Editing an antibody against a bacterial WYL domain-containing protein

The starting design is an antibody Fv, with these heavy and light chains: VH: QVQLQESGAGLVKPSETLSLTCGVAGGSKSYSFWSWIRQPPGKGLEWIGEISNGGRTNYNPSLKSRVTISVDTSKSQFSLKLSSVTAADTAVYYCARLVFSKSLTTIQSYWGQGTLVTVSS VL: DIQMTQSPSILSASVGDRVTITCRASQSVGTNLAWYQQKPGKAPTLVIYDASKLASGVPSRFSGTESGTEFTLTISSLQPDDFATYYCQQQSDDSQTFGQGTKLEIK

It is modelled against a bacterial WYL domain-containing protein: MYRNKFIQAIHDLRKVKLSFFSKEDGRVVERTCAPMDFGPSRRAKNKADRYHLWDYDSDTKQHVLSLLPGQVQNIEVLESSFKPSEFVTWATDWVVPRNWGTYS

This is the structural model for those sequences.
Amino acid sequence: MYRNKFIQAIHDLRKVKLSFFSKEDGRVVERTCAPMDFGPSRRAKNKADRYHLWDYDSDTKQHVLSLLPGQVQNIEVLESSFKPSEFVTWATDWVVPRNWGTYS
Amino acid sequence: QVQLQESGAGLVKPSETLSLTCGVAGGSKSYSFWSWIRQPPGKGLEWIGEISNGGRTNYNPSLKSRVTISVDTSKSQFSLKLSSVTAADTAVYYCARLVFSKSLTTIQSYWGQGTLVTVSS
Amino acid sequence: DIQMTQSPSILSASVGDRVTITCRASQSVGTNLAWYQQKPGKAPTLVIYDASKLASGVPSRFSGTESGTEFTLTISSLQPDDFATYYCQQQSDDSQTFGQGTKLEIK
């Protein structure tokens, strides 16, 4: 589980490199993401926490990834930063409290 | 300064429930994981489980069927219940808090002083 | 489950020595590994987190490295205050596991 550094990257506004096995590509793929939150999906009843990320490398309109820990092969915290304004367009209700200014 | 204090009965009879409370002084609102860890006398550390601010838990699989960890945010307390104890559950029990800093890239870990619980007839 | 194997179990050393303690994971944990120091009768204290990052207030003579599933805690010049038991802990799974410990003793 990459939980601790993922949560710290939320607080530090740092991008992450996400690695997972893509069935479509038949290989491990890497995505540059913003860590958004750590917790359950609002619609799921299971107790498992998920990694919620904004995928900057998505070639579709679907940028939000919500991954169970078992779906994640690696998370690496990057030196590069993000601004929440790059993707937050809704009224937020985060599981993990953070200081993101108007996007808290 | 965050301080943690374990409390509860130091002697528990076999087959009964071990019950401990961790009081938290210096109540930070920082996101944290609250853990219980134990150490039998002269032995190594064993992670029991954890609870988040939101009440979600993870337990050591070898103890999972007997462990309940809960949080009472109104009292700044979290607790451990371990059912059906045997002599093998005799240990020093620690509560701990893993805190995520908003202003620095550091993670901080705070531990209570520990409390011995003996399981004996 | 991920098992953590520490070596050595007991290490005898003198003040000023460079000492190395290792911990091997049964499978990949990435950098999700911590090192703790425990002195007799005291709670453990965090020394290293994220495999190589010093915890707050920890002297720079402590360092951590990783290579695959092998993790190393190094004390570059042992001080009297460093004689203690050291534990690694993997944090990459929903069940966290400690190594069995390494007792660092005065020679």

Numbering runs sequentially along each chain. Antibody residues are marked heavy or light, and unmarked residues belong to the target. The structures and outcomes are all predictions, with no measurements behind them.

Heavy Phe100 lies against the target helix bearing Asn4, Ile7 and Gln8, while heavy Tyr31 covers Ile7, Val96 and Pro97. Salt bridges join heavy Glu50 to Arg3, heavy Arg56 to Asp49 and light Asp50 to Lys5. The light chain also holds Met1 and Tyr2. Each candidate is made from, and compared with, the best design so far, called the parent.

Problem: What does heavy G54S+R56D+T105S do to the starting design?

Solution: It is favored by the calculation and becomes the parent. In CDR-H2, heavy Ser54 meets Pro40 and hydrogen-bonds to Asp49, where glycine had no stable contact. Heavy Asp56 trades the arginine's salt bridge for a bond to the Asp49 backbone, and heavy Ser52 also bonds to Asp49. Heavy position 105 stays peripheral. The new bonds may outweigh both the like charges now close together and the loss of the Lys5 salt bridge.

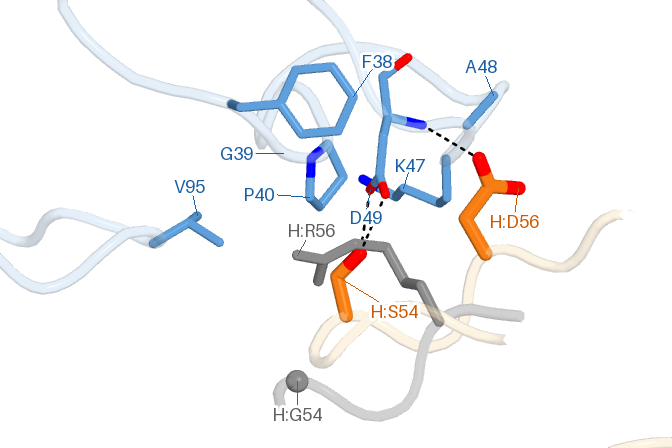
Heavy G54S+R56D near Pro40, Ala48 and Asp49, with old side chains gray, new ones orange and target residues blue. Throughout, dashed lines are the polar contacts of just the one model drawn; the description keeps to bonds found in a majority of the models.

Problem: How does heavy S54K+S101T fare?

Solution: It comes out far behind in the prediction, with no reliable placement on the target. Lysine may be too long for the spot heavy Ser54 fills by Pro40 and Asp49, although the edit at heavy Ser101, which only brushes Gln8 and His11, could contribute.

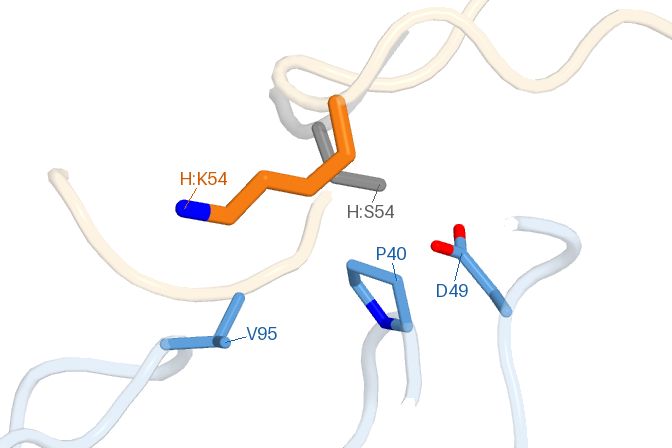
Heavy S54K overlaid on the parent's pose, near Pro40, Asp49 and Val95.

Problem: What follows from heavy N58Y+S105T with light S92I?

Solution: The candidate is strongly disfavored by the calculation, and its position is uncertain. In the parent, heavy Asn58 grazes Arg3, heavy Ser105 grazes Gln8 and Asp12, and light Ser92 grazes Met1. Added bulk may crowd these edges, but such faint contacts do not explain the result.

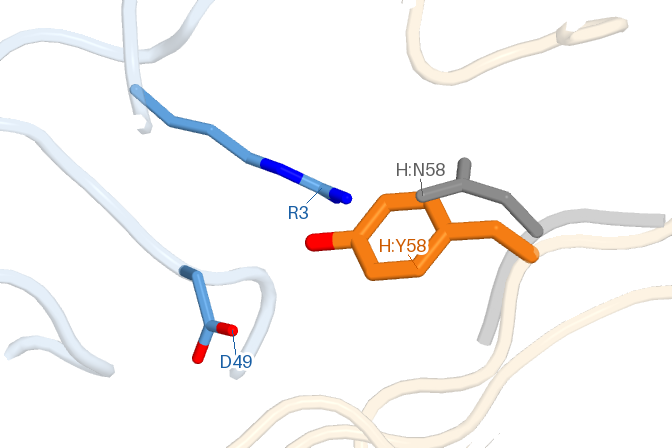
Heavy N58Y overlaid on the parent's pose, near Arg3 and Asp49.

Problem: How does heavy K102P+S103T, in CDR-H3, compare?

Solution: It outperforms the parent in silico by a wide margin and replaces it. Heavy Pro102 keeps the lysine's contact with His11 but loses Pro97, heavy Thr103 just reaches Asn99, and heavy Ser105 gains a backbone hydrogen bond to Gln8. These modest changes hardly account for the margin; proline may stiffen the loop in a useful shape.

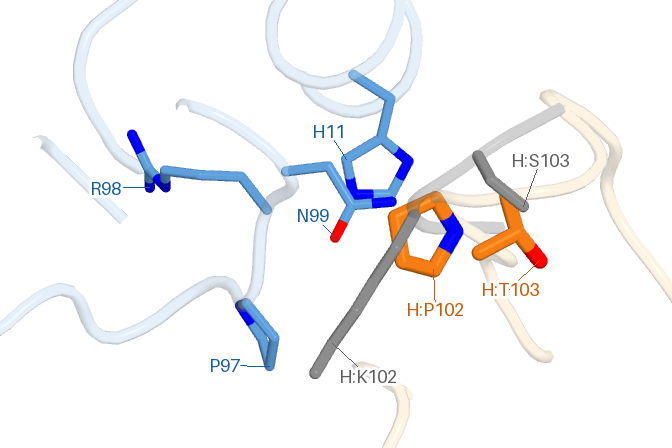
Heavy K102P+S103T beside His11, Pro97, Arg98 and Asn99.

Problem: What happens with heavy P102Y?

Solution: It comes out ahead in the prediction and is carried forward. Proline rests only on His11, whereas heavy Tyr102 also lies against Pro97, Arg98 and Asn99. The broad ring probably helps by spanning the target's helix and neighboring loop.

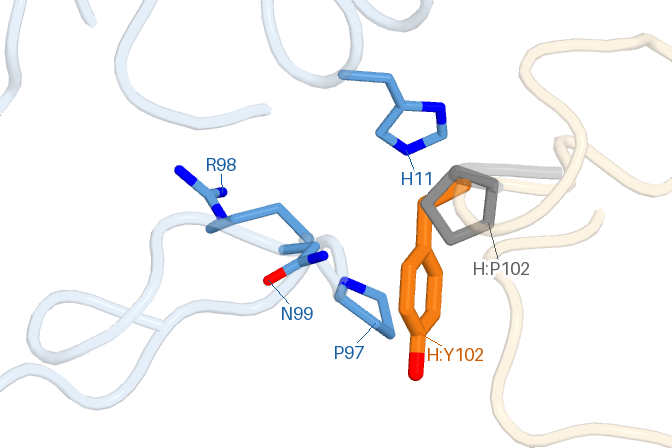
Heavy P102Y beside His11, Pro97, Arg98 and Asn99.

Problem: Where does heavy S30D+N53Q with light S92N land?

Solution: The calculation favors it, making it the new parent. Light Ser92 already rests against Met1, and asparagine adds a hydrogen bond to that residue's backbone. Heavy Asp30 still only skims Pro97, and heavy Gln53 still has no lasting contact. The added bond is a plausible cause, though it is not tested alone.

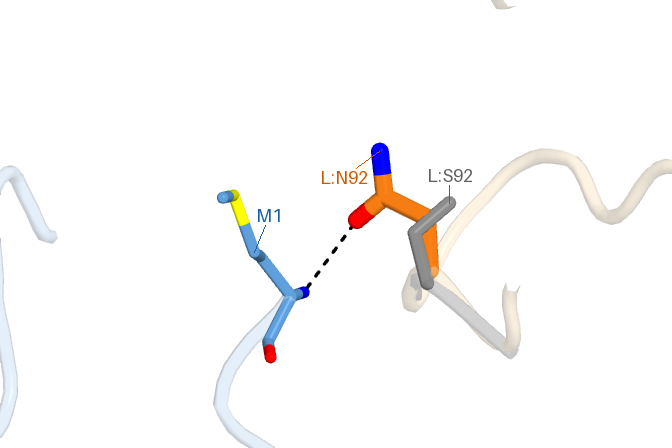
Light S92N beside Met1.

Problem: What comes of heavy S52G+Y102A with light S28R?

Solution: It underperforms in silico. Heavy Gly52 lacks the hydroxyl that bonded to Asp49, and heavy Ala102 reaches His11 but not the loop from Pro97 to Asn99. Light position 28 remains marginal to Met1. Either heavy-chain loss could explain the drop.

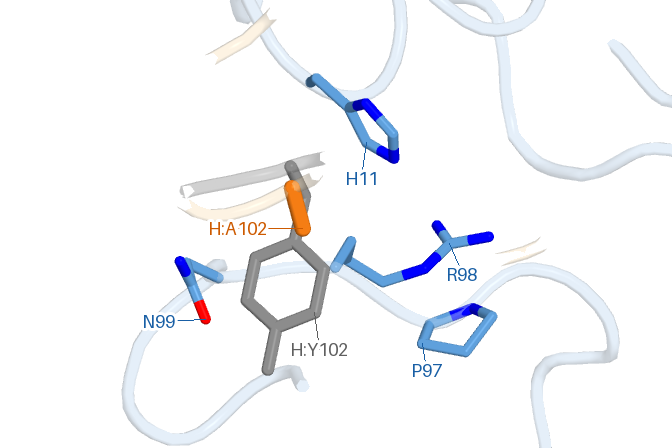
Heavy Y102A with His11, Pro97, Arg98 and Asn99.

Problem: How does heavy Y31N with light S28G+D93G fare?

Solution: It falls far behind in the prediction and finds no dependable pose. In the parent, heavy Tyr31 covers a hydrophobic patch of Ile7, Phe38, Val95 and Val96, which a small polar asparagine probably suits poorly. Glycine also removes the side chain of light Asp93, a residue that bonds to Tyr51 and the backbone of Met1, Tyr2 and Arg3. The effects cannot be separated.

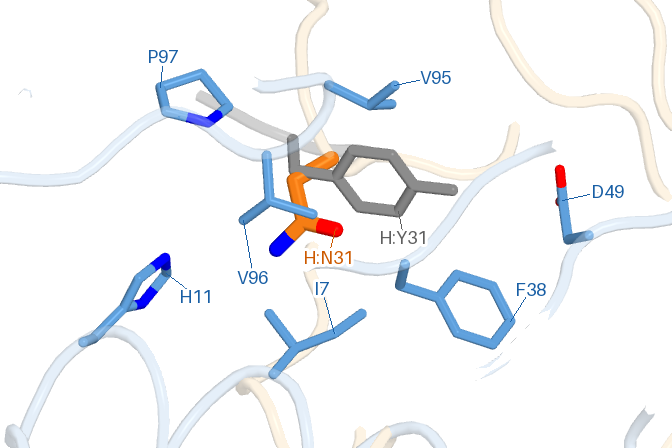
Heavy Y31N overlaid on the parent's pose, near Ile7, Phe38, Val95 and Val96.

Problem: What is the effect of heavy F33Y+S101N with light D50E?

Solution: It comes out about level in the prediction, so the parent stays. Heavy Tyr33 adds a hydrogen bond to Arg3 but gives up Phe38, and light Glu50 loses the aspartate's bond to Gln8. Heavy position 101 still just brushes His11. Gains and losses seem to cancel.

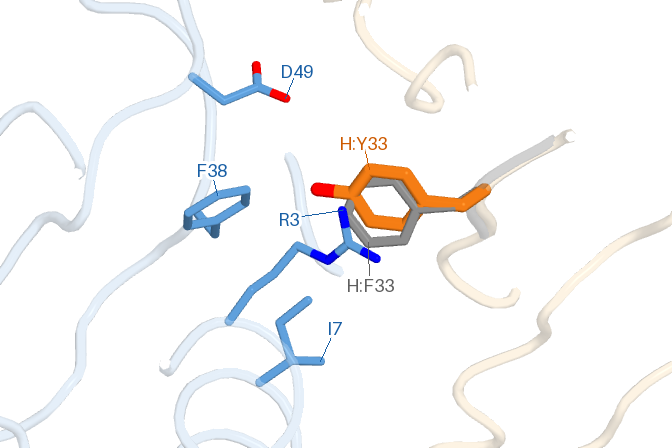
Heavy F33Y near Arg3, Ile7, Phe38 and Asp49.

Problem: What about heavy D30W+Y31V with light Q91H?

Solution: The calculation strongly disfavors it and cannot place it with confidence. Valine is hydrophobic but may be too short to cover the patch under heavy Tyr31. Histidine may also disturb the bond from light Gln91 to Asn4, and heavy Trp30 adds bulk near Pro97.

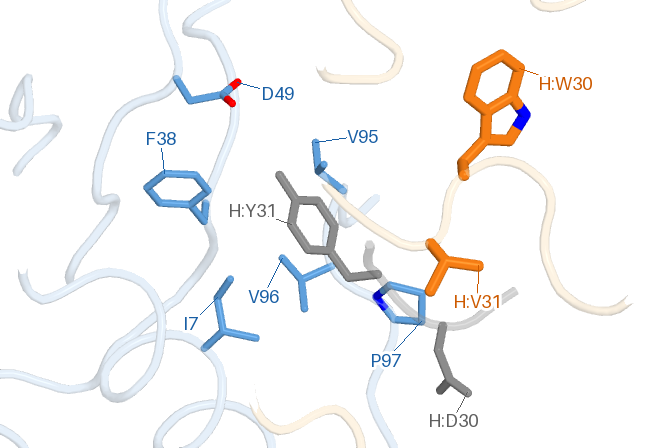
Heavy D30W+Y31V overlaid on the parent's pose, near Ile7, Phe38, Val96 and Pro97.

Problem: How does heavy E50W+Y102F with light D93W compare?

Solution: It underperforms greatly in silico, leaving no trustworthy pose. Bulky tryptophans replace the acid paired with Arg3 and the acid holding the target's first residues. That seems likelier to matter than removing the hydroxyl of heavy Tyr102, but phenylalanine is not tested alone.

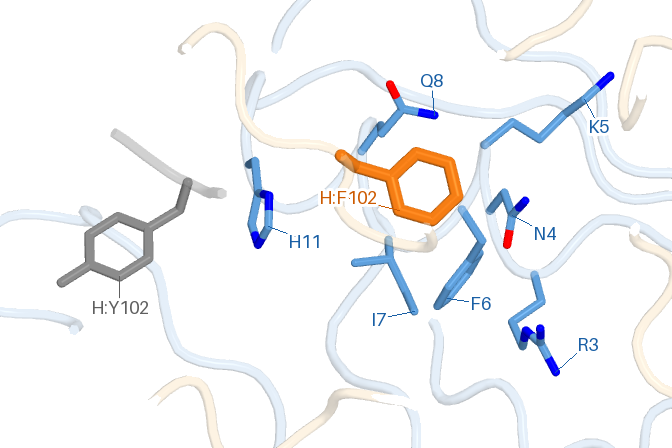
Heavy Y102F overlaid on the parent's pose, with Asn4, Ile7, Gln8 and His11.

Problem: What follows from heavy D30E with light N32D+Y49W?

Solution: It comes out behind in the prediction. Light Asp32 rests on Tyr2 but loses the bond to the Met1 backbone, perhaps because it lacks asparagine's amide donor. Light Trp49, in the framework, presses against Asn4 and Gln8, which heavy Ile107 no longer does. Heavy Glu30 loses a faint contact with Pro97.

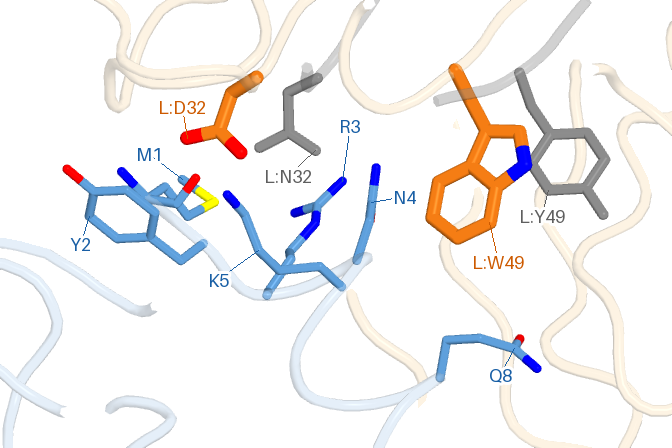
Light N32D+Y49W near Met1, Tyr2, Asn4 and Gln8.

Problem: What does heavy E50D with light Q91N do?

Solution: It is heavily disfavored by the calculation, and no clear pose emerges. Each edit keeps the functional group but shortens the side chain by one carbon. This suggests that reach matters for the heavy Glu50 salt bridge to Arg3, the light Gln91 bond to Asn4, or both.

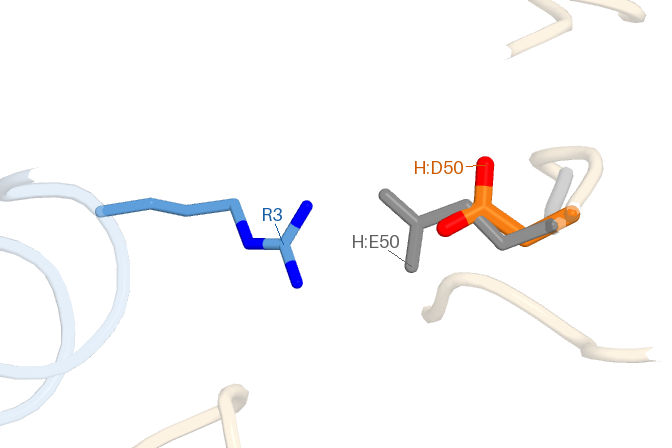
Heavy E50D overlaid on the parent's pose, beside Arg3.

Problem: How does light N32L fare?

Solution: It underperforms in silico. Leucine nestles against Met1 and Tyr2, but its side chain cannot hydrogen-bond to the Met1 backbone, and light Asp50 also loses its bond to Gln8. This single edit suggests that hydrophobic contact here does not make up for the amide.

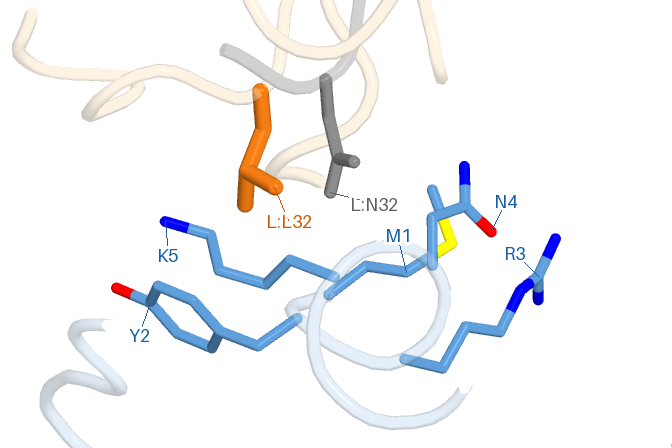
Light N32L near Met1, Tyr2 and Lys5.

Problem: Where does heavy D56S+S101G with light D93T land?

Solution: It roughly ties in the prediction, and the parent is kept. Light Thr93 loses the aspartate's hydrogen-bond network. However, heavy Ser56 keeps the bond to the Asp49 backbone without the like charge, heavy Gly101 gains a backbone bond to His11, and light Asp50 pairs with Lys5 again. These changes may compensate.

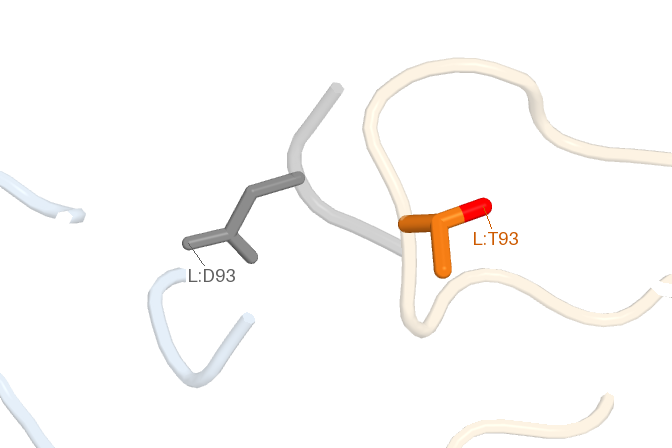
Light D93T, with the parent overlaid on the candidate's pose.

Problem: What comes of heavy L98N+S101N with light Q91R?

Solution: The calculation disfavors it. Light Arg91 loses the glutamine's bond to Asn4, heavy Asn98 loses the leucine's slight contact there, and heavy Asn101 stays marginal to His11. A looser fit around Asn4 is a reasonable explanation.

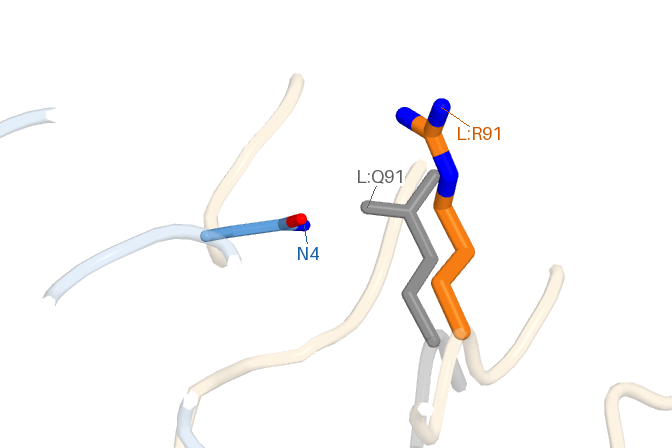
Light Q91R with Asn4.

Problem: What happens with heavy Y31V and light N92F+D93E?

Solution: The candidate comes out far behind in the prediction, and its pose shifts. Heavy Val31 only skims the patch that tyrosine covered, and light Glu93 loses the aspartate's bonds. Light Phe92 keeps a backbone bond to Met1 and adds contact with Tyr2, apparently too little to compensate.

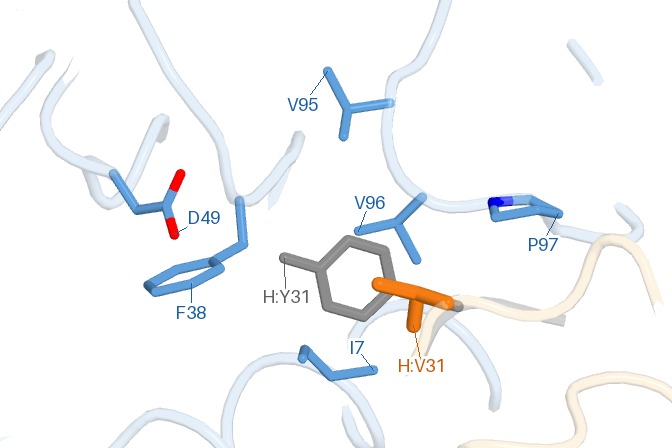
Heavy Y31V near Ile7, Phe38, Val95 and Val96.

The best design carries heavy S30D+N53Q+G54S+R56D+K102Y+S103T+T105S and light S92N. It comes out far ahead of the start in the prediction, with a confidently modelled interface.

Its sequence is: VH: QVQLQESGAGLVKPSETLSLTCGVAGGSKDYSFWSWIRQPPGKGLEWIGEISQSGDTNYNPSLKSRVTISVDTSKSQFSLKLSSVTAADTAVYYCARLVFSYTLSTIQSYWGQGTLVTVSS VL: DIQMTQSPSILSASVGDRVTITCRASQSVGTNLAWYQQKPGKAPTLVIYDASKLASGVPSRFSGTESGTEFTLTISSLQPDDFATYYCQQQNDDSQTFGQGTKLEIK

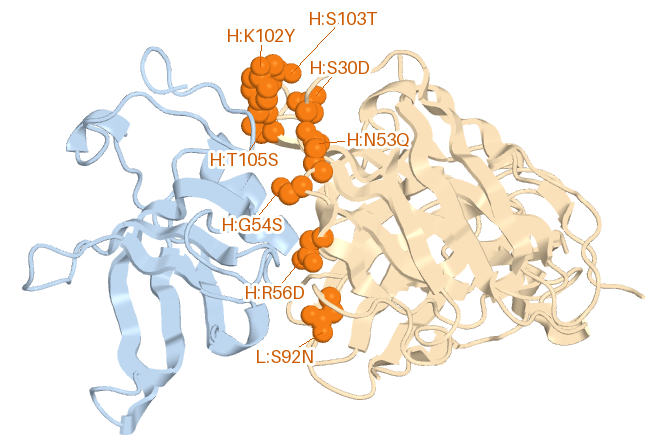
The whole final complex, with the target pale blue, the antibody pale orange and side chains that differ from the start as orange spheres.

For this target, the predictions favor large aromatics on the helix and adjoining surface: heavy Tyr31 over Ile7, Phe38, Val95 and Val96, and heavy Tyr102 between His11 and the loop from Pro97 to Asn99. Heavy Phe100 and heavy Ile107 also line the helix, though neither is varied.

They also favor polar side chains of suitable length: heavy Glu50 for Arg3, light Gln91 for Asn4, asparagines at light 32 and 92 for the Met1 backbone, and small serines at heavy 52 and 54 near Asp49 and Pro40. Light Asp93 bonds extensively to the target's first residues, although threonine is tolerated alongside other edits.

The predictions argue against shrinking heavy Tyr31 or heavy Tyr102, putting lysine at heavy 54, replacing heavy Glu50 or light Gln91, and removing the amide of light Asn32. Only the preferences for tyrosine over proline at heavy 102 and asparagine over leucine at light 32 rest on single edits; the others are inferred from combinations.